Biochemist: The target is CLUMA_CG017681, isoform A, from Clunio marinus, possibly a single domain of it: MMKLIVALTLLLAVTNVSGNFWRDCGDGTPAPNWVTSPFCDAVRCTVTRGGTLLGQAQHTSPRSYSQLIIRFTAFVLGIPVVIPNTPGNENACTQLADGVTCPTPANTPIVWNINLPIPTTVPALNNAPVRIELSEGGTSVVCAMVTAIIL

The starting design is a 90-residue minibinder: QQYKISLKQARRYSREFLSAGHIDDFLRFLEFAVENAEDESAKEAAIEFFKQFAKKARKYQRRRSSSSRSSSSSSRESARALRRLLRLLR

In silico complex, binder last:
């Protein structure tokens, strides 16, 4: 009885999840097929200054990408503020999983690794929207929004 | 497009920071936002937001300069950030 109730509760919790911790950006740019991170629960992501946000995301591109730039933008007080990245770390072509490189294969699921060191100069943030986007030539090709706590 | 923060939003956020006792974090955030704004409109919005609370920021600076607690490296960074931001308001 107790084991069956726990198992049913866990199954209902999985099947009744009202949302992923990520959402589309609301501008027509496709969201990733999925996102995973050990720093995120079903609602938000929590990271510490001086630590690193780690995760993975998948996107099925309609075409080959010769360039991919990742950018992280926090919205605090409605103001878009770019989270500084380590020089060169914005080149997502060097951060694709399974040996994939640019030019990427078209019409193929591409997994990229999310690796953002959080500078100690970033202020503490409580439930701030953060935009995670990949772009080619200044045009967004995949975009996700998360809610973040930065300790 | 202009990132104009309404006075209502500014008052709400300022109360949230003040009630939590995090004025130092608020000042570091404003410096961070001015330095890392996505574009010129976002930078102007950050500066304009700070102007609406300049009176509070000056009051905070006056209190900090009379307190021995302000000797920590985090407090020194906040004081420098406040001085830089006050210079932007002149």
């Amino acid at each position: 009885m107790m084991k069956l109730i726990v198992a049913l509760t866990l199954l209902l919790a999985v099947t009744n999840v009202s949302g992923n911790f990520w959402r589309d950006c609301g501008d027509g740019t496709p969201a990733p097929n999925w996102v995973t991170s050990p720093f995120c629960d079903a609602v938000r992501c929590t990271v510490t200054r001086g630590g690193t946000l780690l995760g993975q995301a998948q996107h099925t591109s309609p075409r080959s990408y010769s360039q991919l730039i990742i950018r992280f933008t926090a919205f605090v007080l409605g103001i878009p503020v770019v989270i500084p990245n380590t020089p060169g770390n914005e080149n997502a072509c060097t951060q694709l999983a399974d040996g994939v490189t640019c030019p990427t294969p078209a019409n193929t699921p591409i997994v990229w690794n999310i690796n953002l060191p959080i500078p100690t100069t970033v202020p503490a943030l409580n439930n701030a929207p953060v935009r995670i986007e990949l772009s080619e030539g200044g045009t967004s090709v995949v975009c996700a929004m998360v809610t973040a706590i930065i300790l | 497009q202009q990132y104009k923060i309404s006075l209502k939003q500014a008052r709400r956020y300022s109360r949230e920071f003040l009630s939590a006792g995090h004025i130092d974090d608020f000042l570091r955030f404003l410096e961070f936002a001015v330095e890392n704004a996505e574009d010129e409109s976002a930078k102007e919005a950050a500066i304009e937001f700070f102007k609406q609370f300049a009176k509070k920021a000056r009051k905070y600076q006056r209190r900090r300069s009379s307190s021995s607690r302000s000797s920590s490296s985090s407090s020194r960074e906040s004081a420098r950030a406040l001085r830089r931001l006050l210079r932007l308001l002149r």

Where do they meet?

Structural biologist: On a largely hydrophobic stretch of target strands and loops, V76 to P84, and the neighbouring loop around P123. Binder helices 2 and 3 cover it, helped by helix 1 and the N-terminal loop, while binder N36 and E38 make backbone hydrogen bonds to target V82 and P80. All structures and effects here are computed, not measured in experiments. Each mutant is compared with the template, the best design so far.

Biochemist: Take F29Q/A46I. Binder F29, in helix 2, rests on target V76, L77 and P123; A46, in helix 3, just grazes I79.

Structural biologist: Predicted affinity increases, and this becomes the template. Q29 lies against target P123 and L125 and hydrogen-bonds to the A124 backbone, while I46 and binder Y3 settle onto I79. An amide suits exposed loop backbone and isoleucine extends hydrophobic contact, so either edit could be responsible.

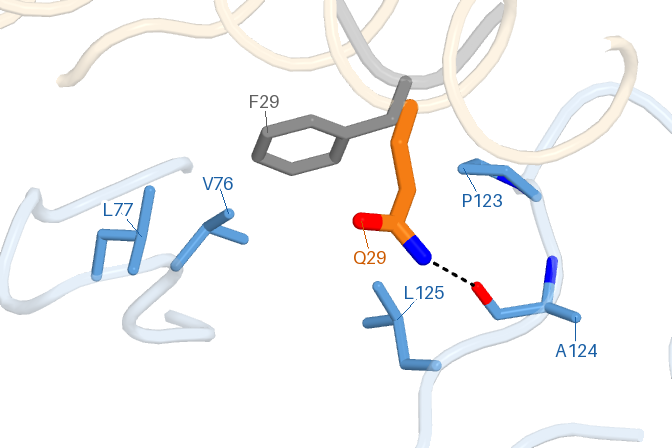
F29Q beside target V76, L77 and P123 to L125, with the old side chain gray, the new one orange and target residues blue. Here and below, any dashes link polar atoms that lie close in one sampled model; only those that persist from model to model count as bonds in the text.

Biochemist: What about F32M/I46S? F32, in helix 2, sits among target V81, P84, V122 and P123; I46 covers I79.

Structural biologist: The mutant is far less likely to bind, by the model, and has no reliable placement. Losing both a rigid ring and a branched hydrocarbon probably strips away too much packing.

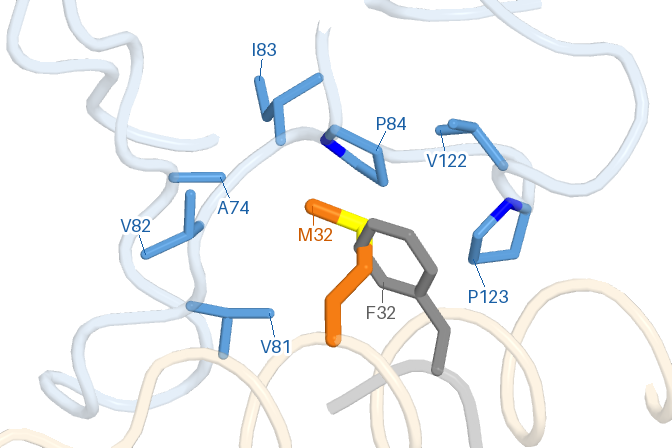
F32M, laid onto the template's pose, near target V81, P84, V122 and P123.

Biochemist: R28P/F32Y edits that same ring, plus a helix 2 arginine near target R49.

Structural biologist: It is predicted to impair binding. The binder shifts: Y32 trades target P84 for T121, P28 only brushes P123, and the backbone bond to V82 goes. Proline may distort the helix, or the hydroxyl may fit poorly among nonpolar neighbours.

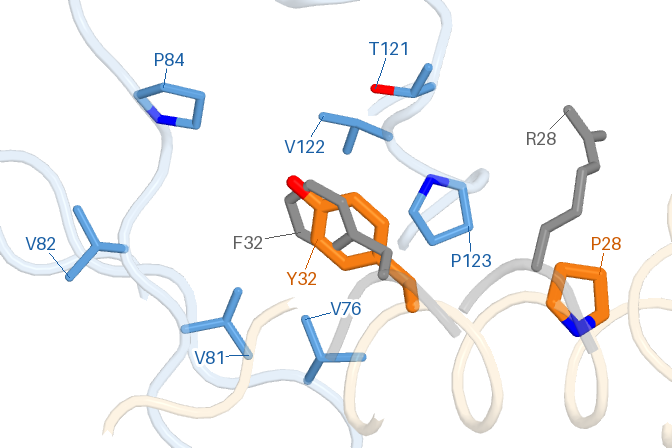
R28P/F32Y with target V81, P84, T121, V122 and P123.

Biochemist: In I5E/Q61V, the N-terminal loop's I5 touches target L77 and I79, while Q61, in helix 3, has no lasting contact.

Structural biologist: Predicted affinity is essentially unchanged. Neither new residue holds onto the target, and binder Y13 leaves L77. But binder S6, A10 and N36 pick up G78, L77 and P84, respectively, which may compensate.

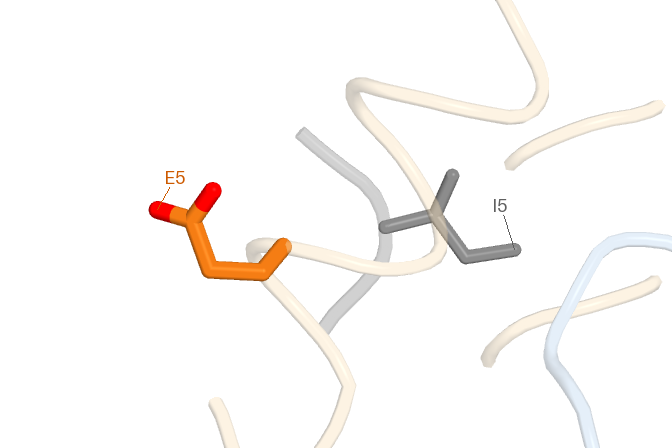
I5E, with the old binder laid onto the new pose and no target residue close enough to draw.

Biochemist: And R28S/N36M? R28 faces the like-charged target R49; N36, in helix 2, pairs its backbone with V82.

Structural biologist: Predicted affinity decreases sharply. M36 reaches target V81 and P84 and S28 skims P123, but the binder moves, losing the backbone bonds to both V82 and P80. New hydrophobic contact apparently cannot replace that pairing.

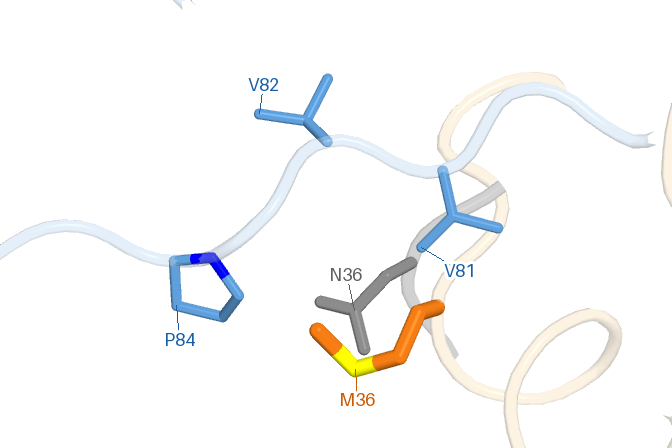
N36M next to target V81, V82 and P84.

Biochemist: N36Q/A42Y lengthens that asparagine and changes A42, which lies in helix 3 against target P80.

Structural biologist: This is predicted to be very harmful, and the model finds no convincing arrangement. Glutamine keeps the amide, but its extra length could disturb the local backbone; tyrosine could also crowd P80.

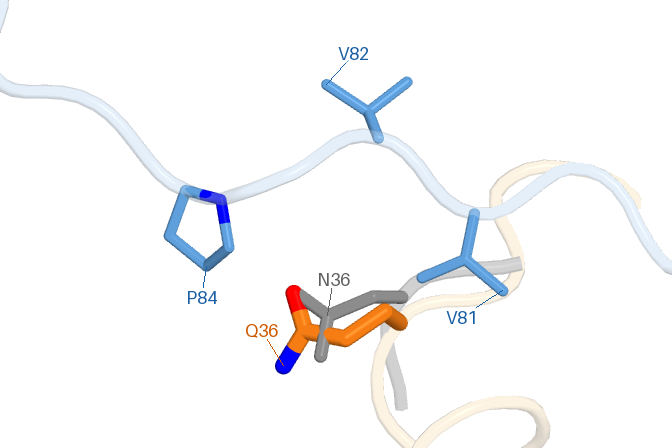
N36Q alongside target V81, V82 and P84.

Biochemist: How does A42F/F49Y fare? A42 meets target P80, and F49, further along helix 3, meets L77.

Structural biologist: Binding is predicted to weaken. F42 contacts target I79 and P80, but Y49 lets go of L77, and binder Y3 and I5 lose I79 and L77, respectively. The added bulk may displace neighbours, or the hydroxyl may suit the leucine poorly.

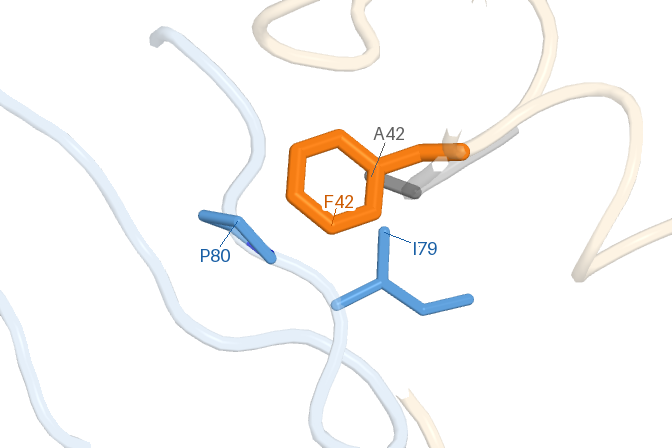
A42F against target I79 and P80.

Biochemist: Y3N/N36L changes the N-terminal tyrosine lying on target I79 and P80, and the asparagine paired with V82.

Structural biologist: The model makes binding much less likely and gives no dependable pose. Asparagine lacks the ring's broad surface, and leucine may favor a different backbone shape at 36, so both are suspects.

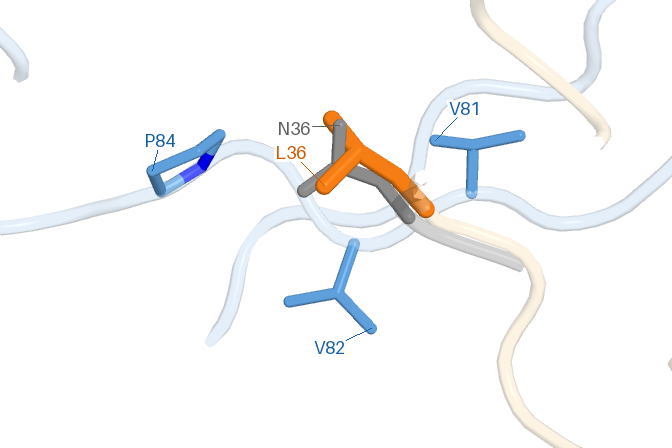
N36L with target V81, V82 and P84.

Biochemist: Consider A33F/N36D, both in helix 2. A33 touches target V81, beside the N36 bond to V82.

Structural biologist: Predicted binding is severely impaired, with the binder's position uncertain. Phenylalanine may not fit the alanine's space. Aspartate keeps asparagine's shape but brings charge to a nonpolar patch.

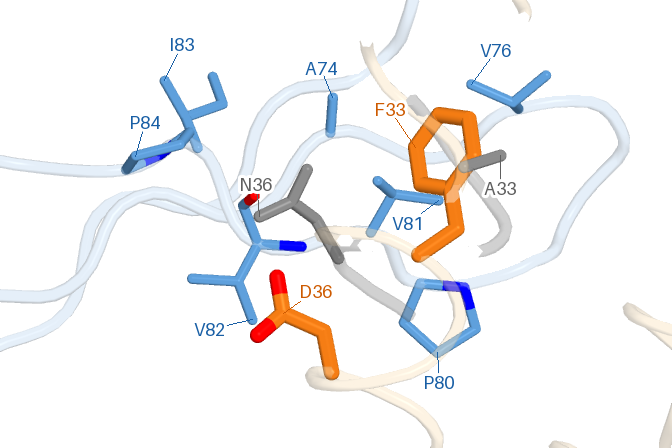
A33F/N36D, laid onto the template's pose, near target V76, V81, V82 and P84.

Biochemist: A33I/A45M enlarges that alanine on target V81 and a helix 3 alanine on I79.

Structural biologist: Predicted affinity decreases. I33 contacts target V76, L77 and I79, but M45 finds no stable partner and the backbone bonds to P80 and V82 disappear. Larger side chains plausibly hold the backbones apart.

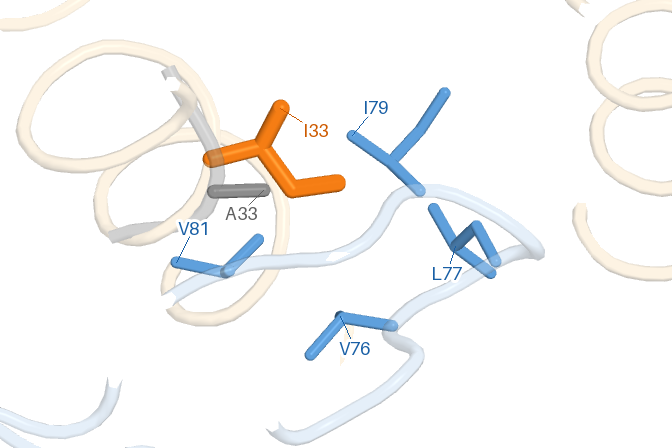
A33I among target V76, L77, I79 and V81.

Biochemist: R28D/A42G reverses the charge near target R49 and removes the methyl group on P80.

Structural biologist: The pair is predicted to be harmless, though no better, so the template stays. D28 only grazes target P123, forming no salt bridge to R49; G42 brushes I79, and binder A33 gains V76. Neither original side chain seems essential, unless the effects cancel.

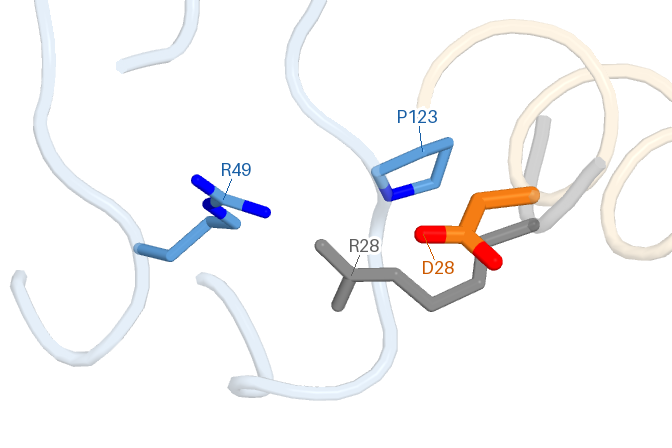
R28D near target R49 and P123.

Biochemist: What of I5V/A37S? I5 lies on target L77 and I79; A37, in the loop after helix 2, lightly touches P80 and V81.

Structural biologist: This mutant is less likely to bind, by the model. S37 hydrogen-bonds to the target P80 backbone, but the binder shifts, V5 loses contact and the V82 bond breaks. Since I5E also lost contact without a net penalty, I suspect the serine.

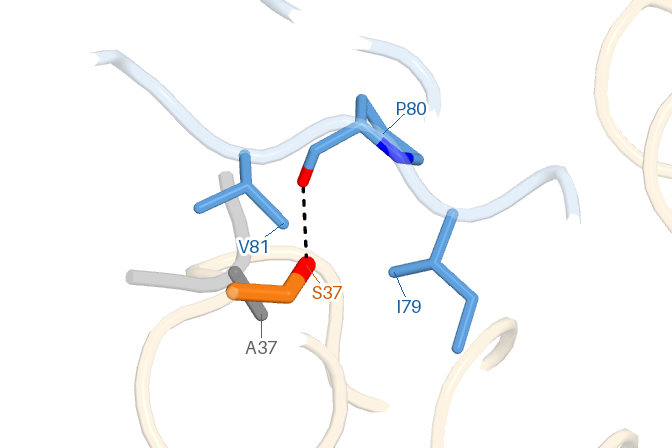
A37S beside target I79, P80 and V81.

Biochemist: F32L/A42G alters the ring between target V81 and P123, and the alanine on P80.

Structural biologist: A large loss of affinity is predicted, with no trustworthy pose. A42G was tolerated alongside R28D, which points toward F32L. Leucine is hydrophobic but probably cannot fill the space as a flat ring does.

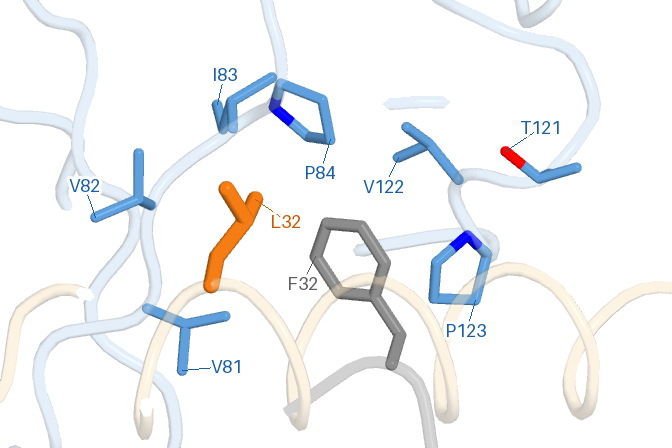
F32L, laid onto the template's pose, among target V81, P84, V122 and P123.

Biochemist: In F17Y/E38W, helix 1's F17 has no persistent contact. Loop residue E38 touches target P80 and V82, bonds to the P80 backbone, and forms a salt bridge with R131 while lying near E133.

Structural biologist: It is predicted to improve binding, and both edits join the template. W38 keeps the backbone bond and spreads over target R71, T73, P80 and V82. That broad packing, plus relief from E133 repulsion, may outweigh the lost salt bridge. Y17 only brushes target N126, to which binder E16 hydrogen-bonds, but it could contribute too.

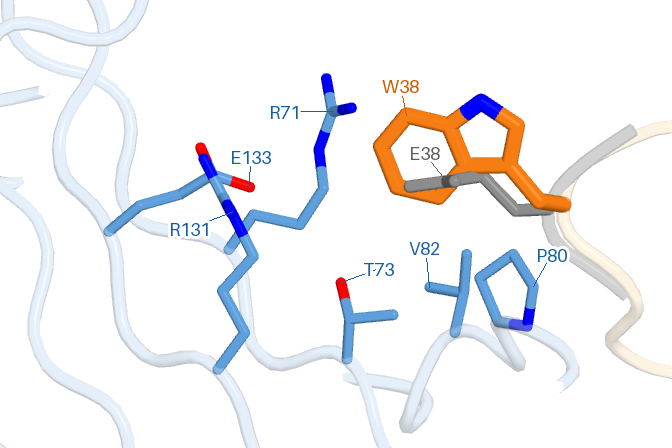
E38W with target R71, T73, P80, V82, R131 and E133.

Biochemist: A37S/A45N puts polar groups where alanines skim target P80 and V81 and rest on I79.

Structural biologist: Predicted affinity falls steeply. S37 again bonds to the target P80 backbone, and again the binder shifts and loses the V82 bond. N45 leaves I79, and the bond to N126 goes too. The serine may pull the loop out of register, while asparagine is a poor partner for isoleucine.

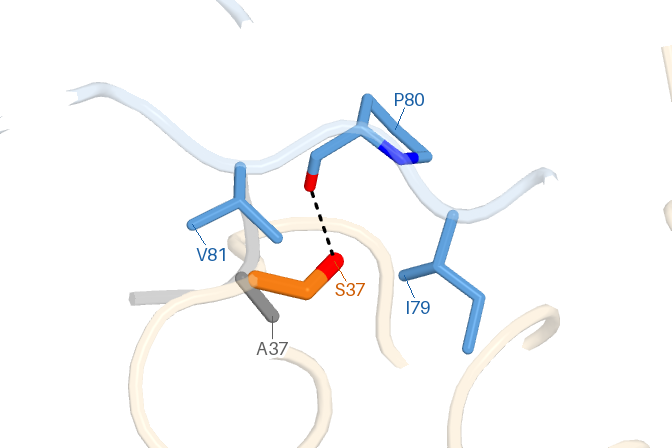
A37S near target I79, P80 and V81.

Biochemist: And F32Y/A42Y? F32 still sits among target V81, P84, V122 and P123; A42 now just grazes I79 and P80.

Structural biologist: By the model, binding is far less likely, and no clear pose emerges. Each edit has appeared in another unfavorable pair, so a misplaced hydroxyl and excess bulk may both matter.

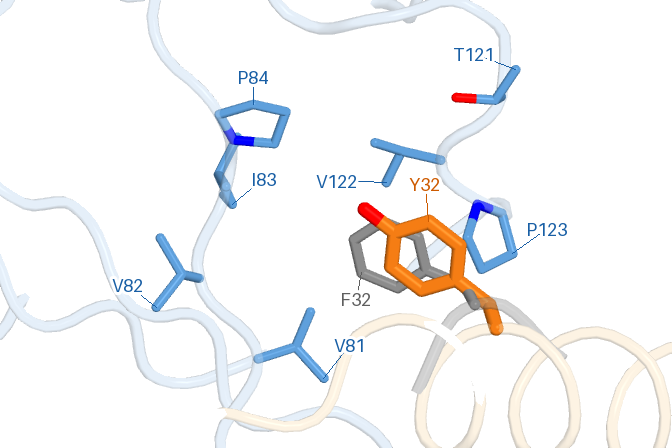
F32Y with target V81, P84, V122 and P123.

Biochemist: A42Y/Q52K combines that change near target I79 and P80 with one at helix 3's Q52, which has no regular partner.

Structural biologist: It is predicted to be strongly harmful. Y42 presses on target P80, the binder moves, and its Y3 and I5 lose I79 and L77, respectively. K52 stays clear of the target, so the tyrosine acting as a wedge is the likelier cause.

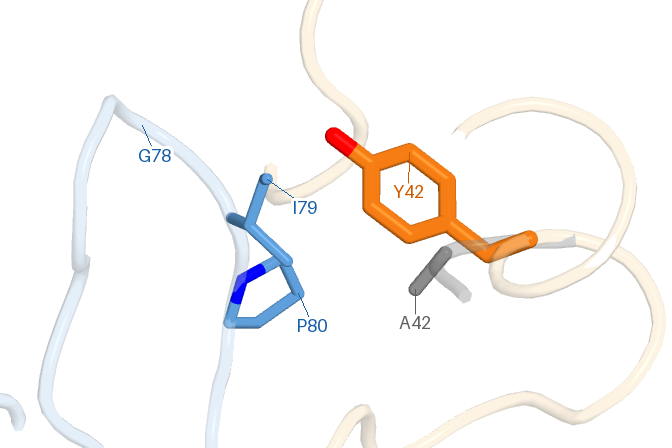
A42Y against target G78, I79 and P80.

Biochemist: In Y13K/S71T, Y13 in helix 1 rests on target L77, while loop residue S71 makes no sustained contact.

Structural biologist: The prediction is weaker binding. K13 still touches target L77 and T71 remains uninvolved, but binder E16 loses its bond to N126. Lysine may cover the leucine less well than a ring, though the contacts don't settle it.

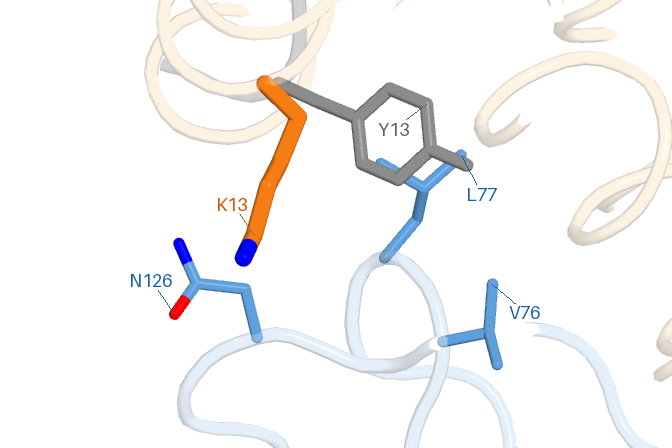
Y13K near target V76, L77 and N126.

Biochemist: Which design comes out best?

Structural biologist: The one carrying F17Y/F29Q/E38W/A46I, with a confidently modelled interface and much better predicted binding than the start: QQYKISLKQARRYSREYLSAGHIDDFLRQLEFAVENAWDESAKEAIIEFFKQFAKKARKYQRRRSSSSRSSSSSSRESARALRRLLRLLR

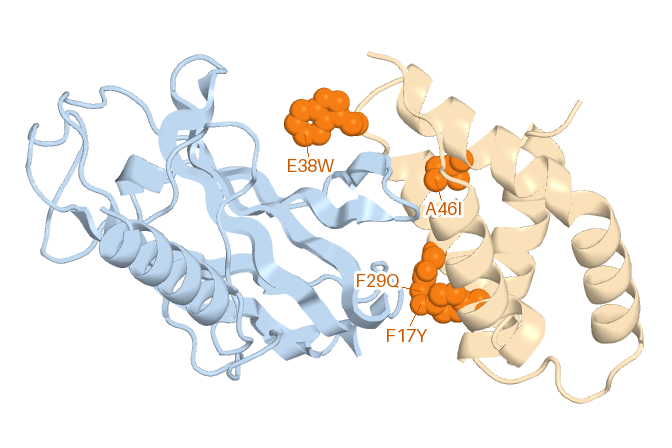
The whole final complex, with the target pale blue, the binder pale orange and side chains that differ from the start as orange spheres.

Biochemist: So what does this target want from a binder?

Structural biologist: The predictions favor hydrophobic cover around close backbone pairing, with binder N36 bonded to target V82 and residue 38 to P80. They favor phenylalanine at binder position 32, between the target's V81 strand and P123 loop, glutamine at 29 for the A124 backbone, and tryptophan at 38 reaching target R71 and T73. Binder Y3, I5, Y13, A45, I46 and F49 supply nonpolar cover for target L77 and I79, although I5 appears replaceable.

Binder positions 33, 37, 42 and 45 seem best kept small and nonpolar. The predictions argue against replacing F32 or N36, adding serine at 37, or putting a ring at 42. Because edits came in pairs, these individual preferences remain inferences. Above all, avoid gaining a local contact at the expense of the backbone pairing: every mutant modelled as losing those bonds has lower predicted affinity.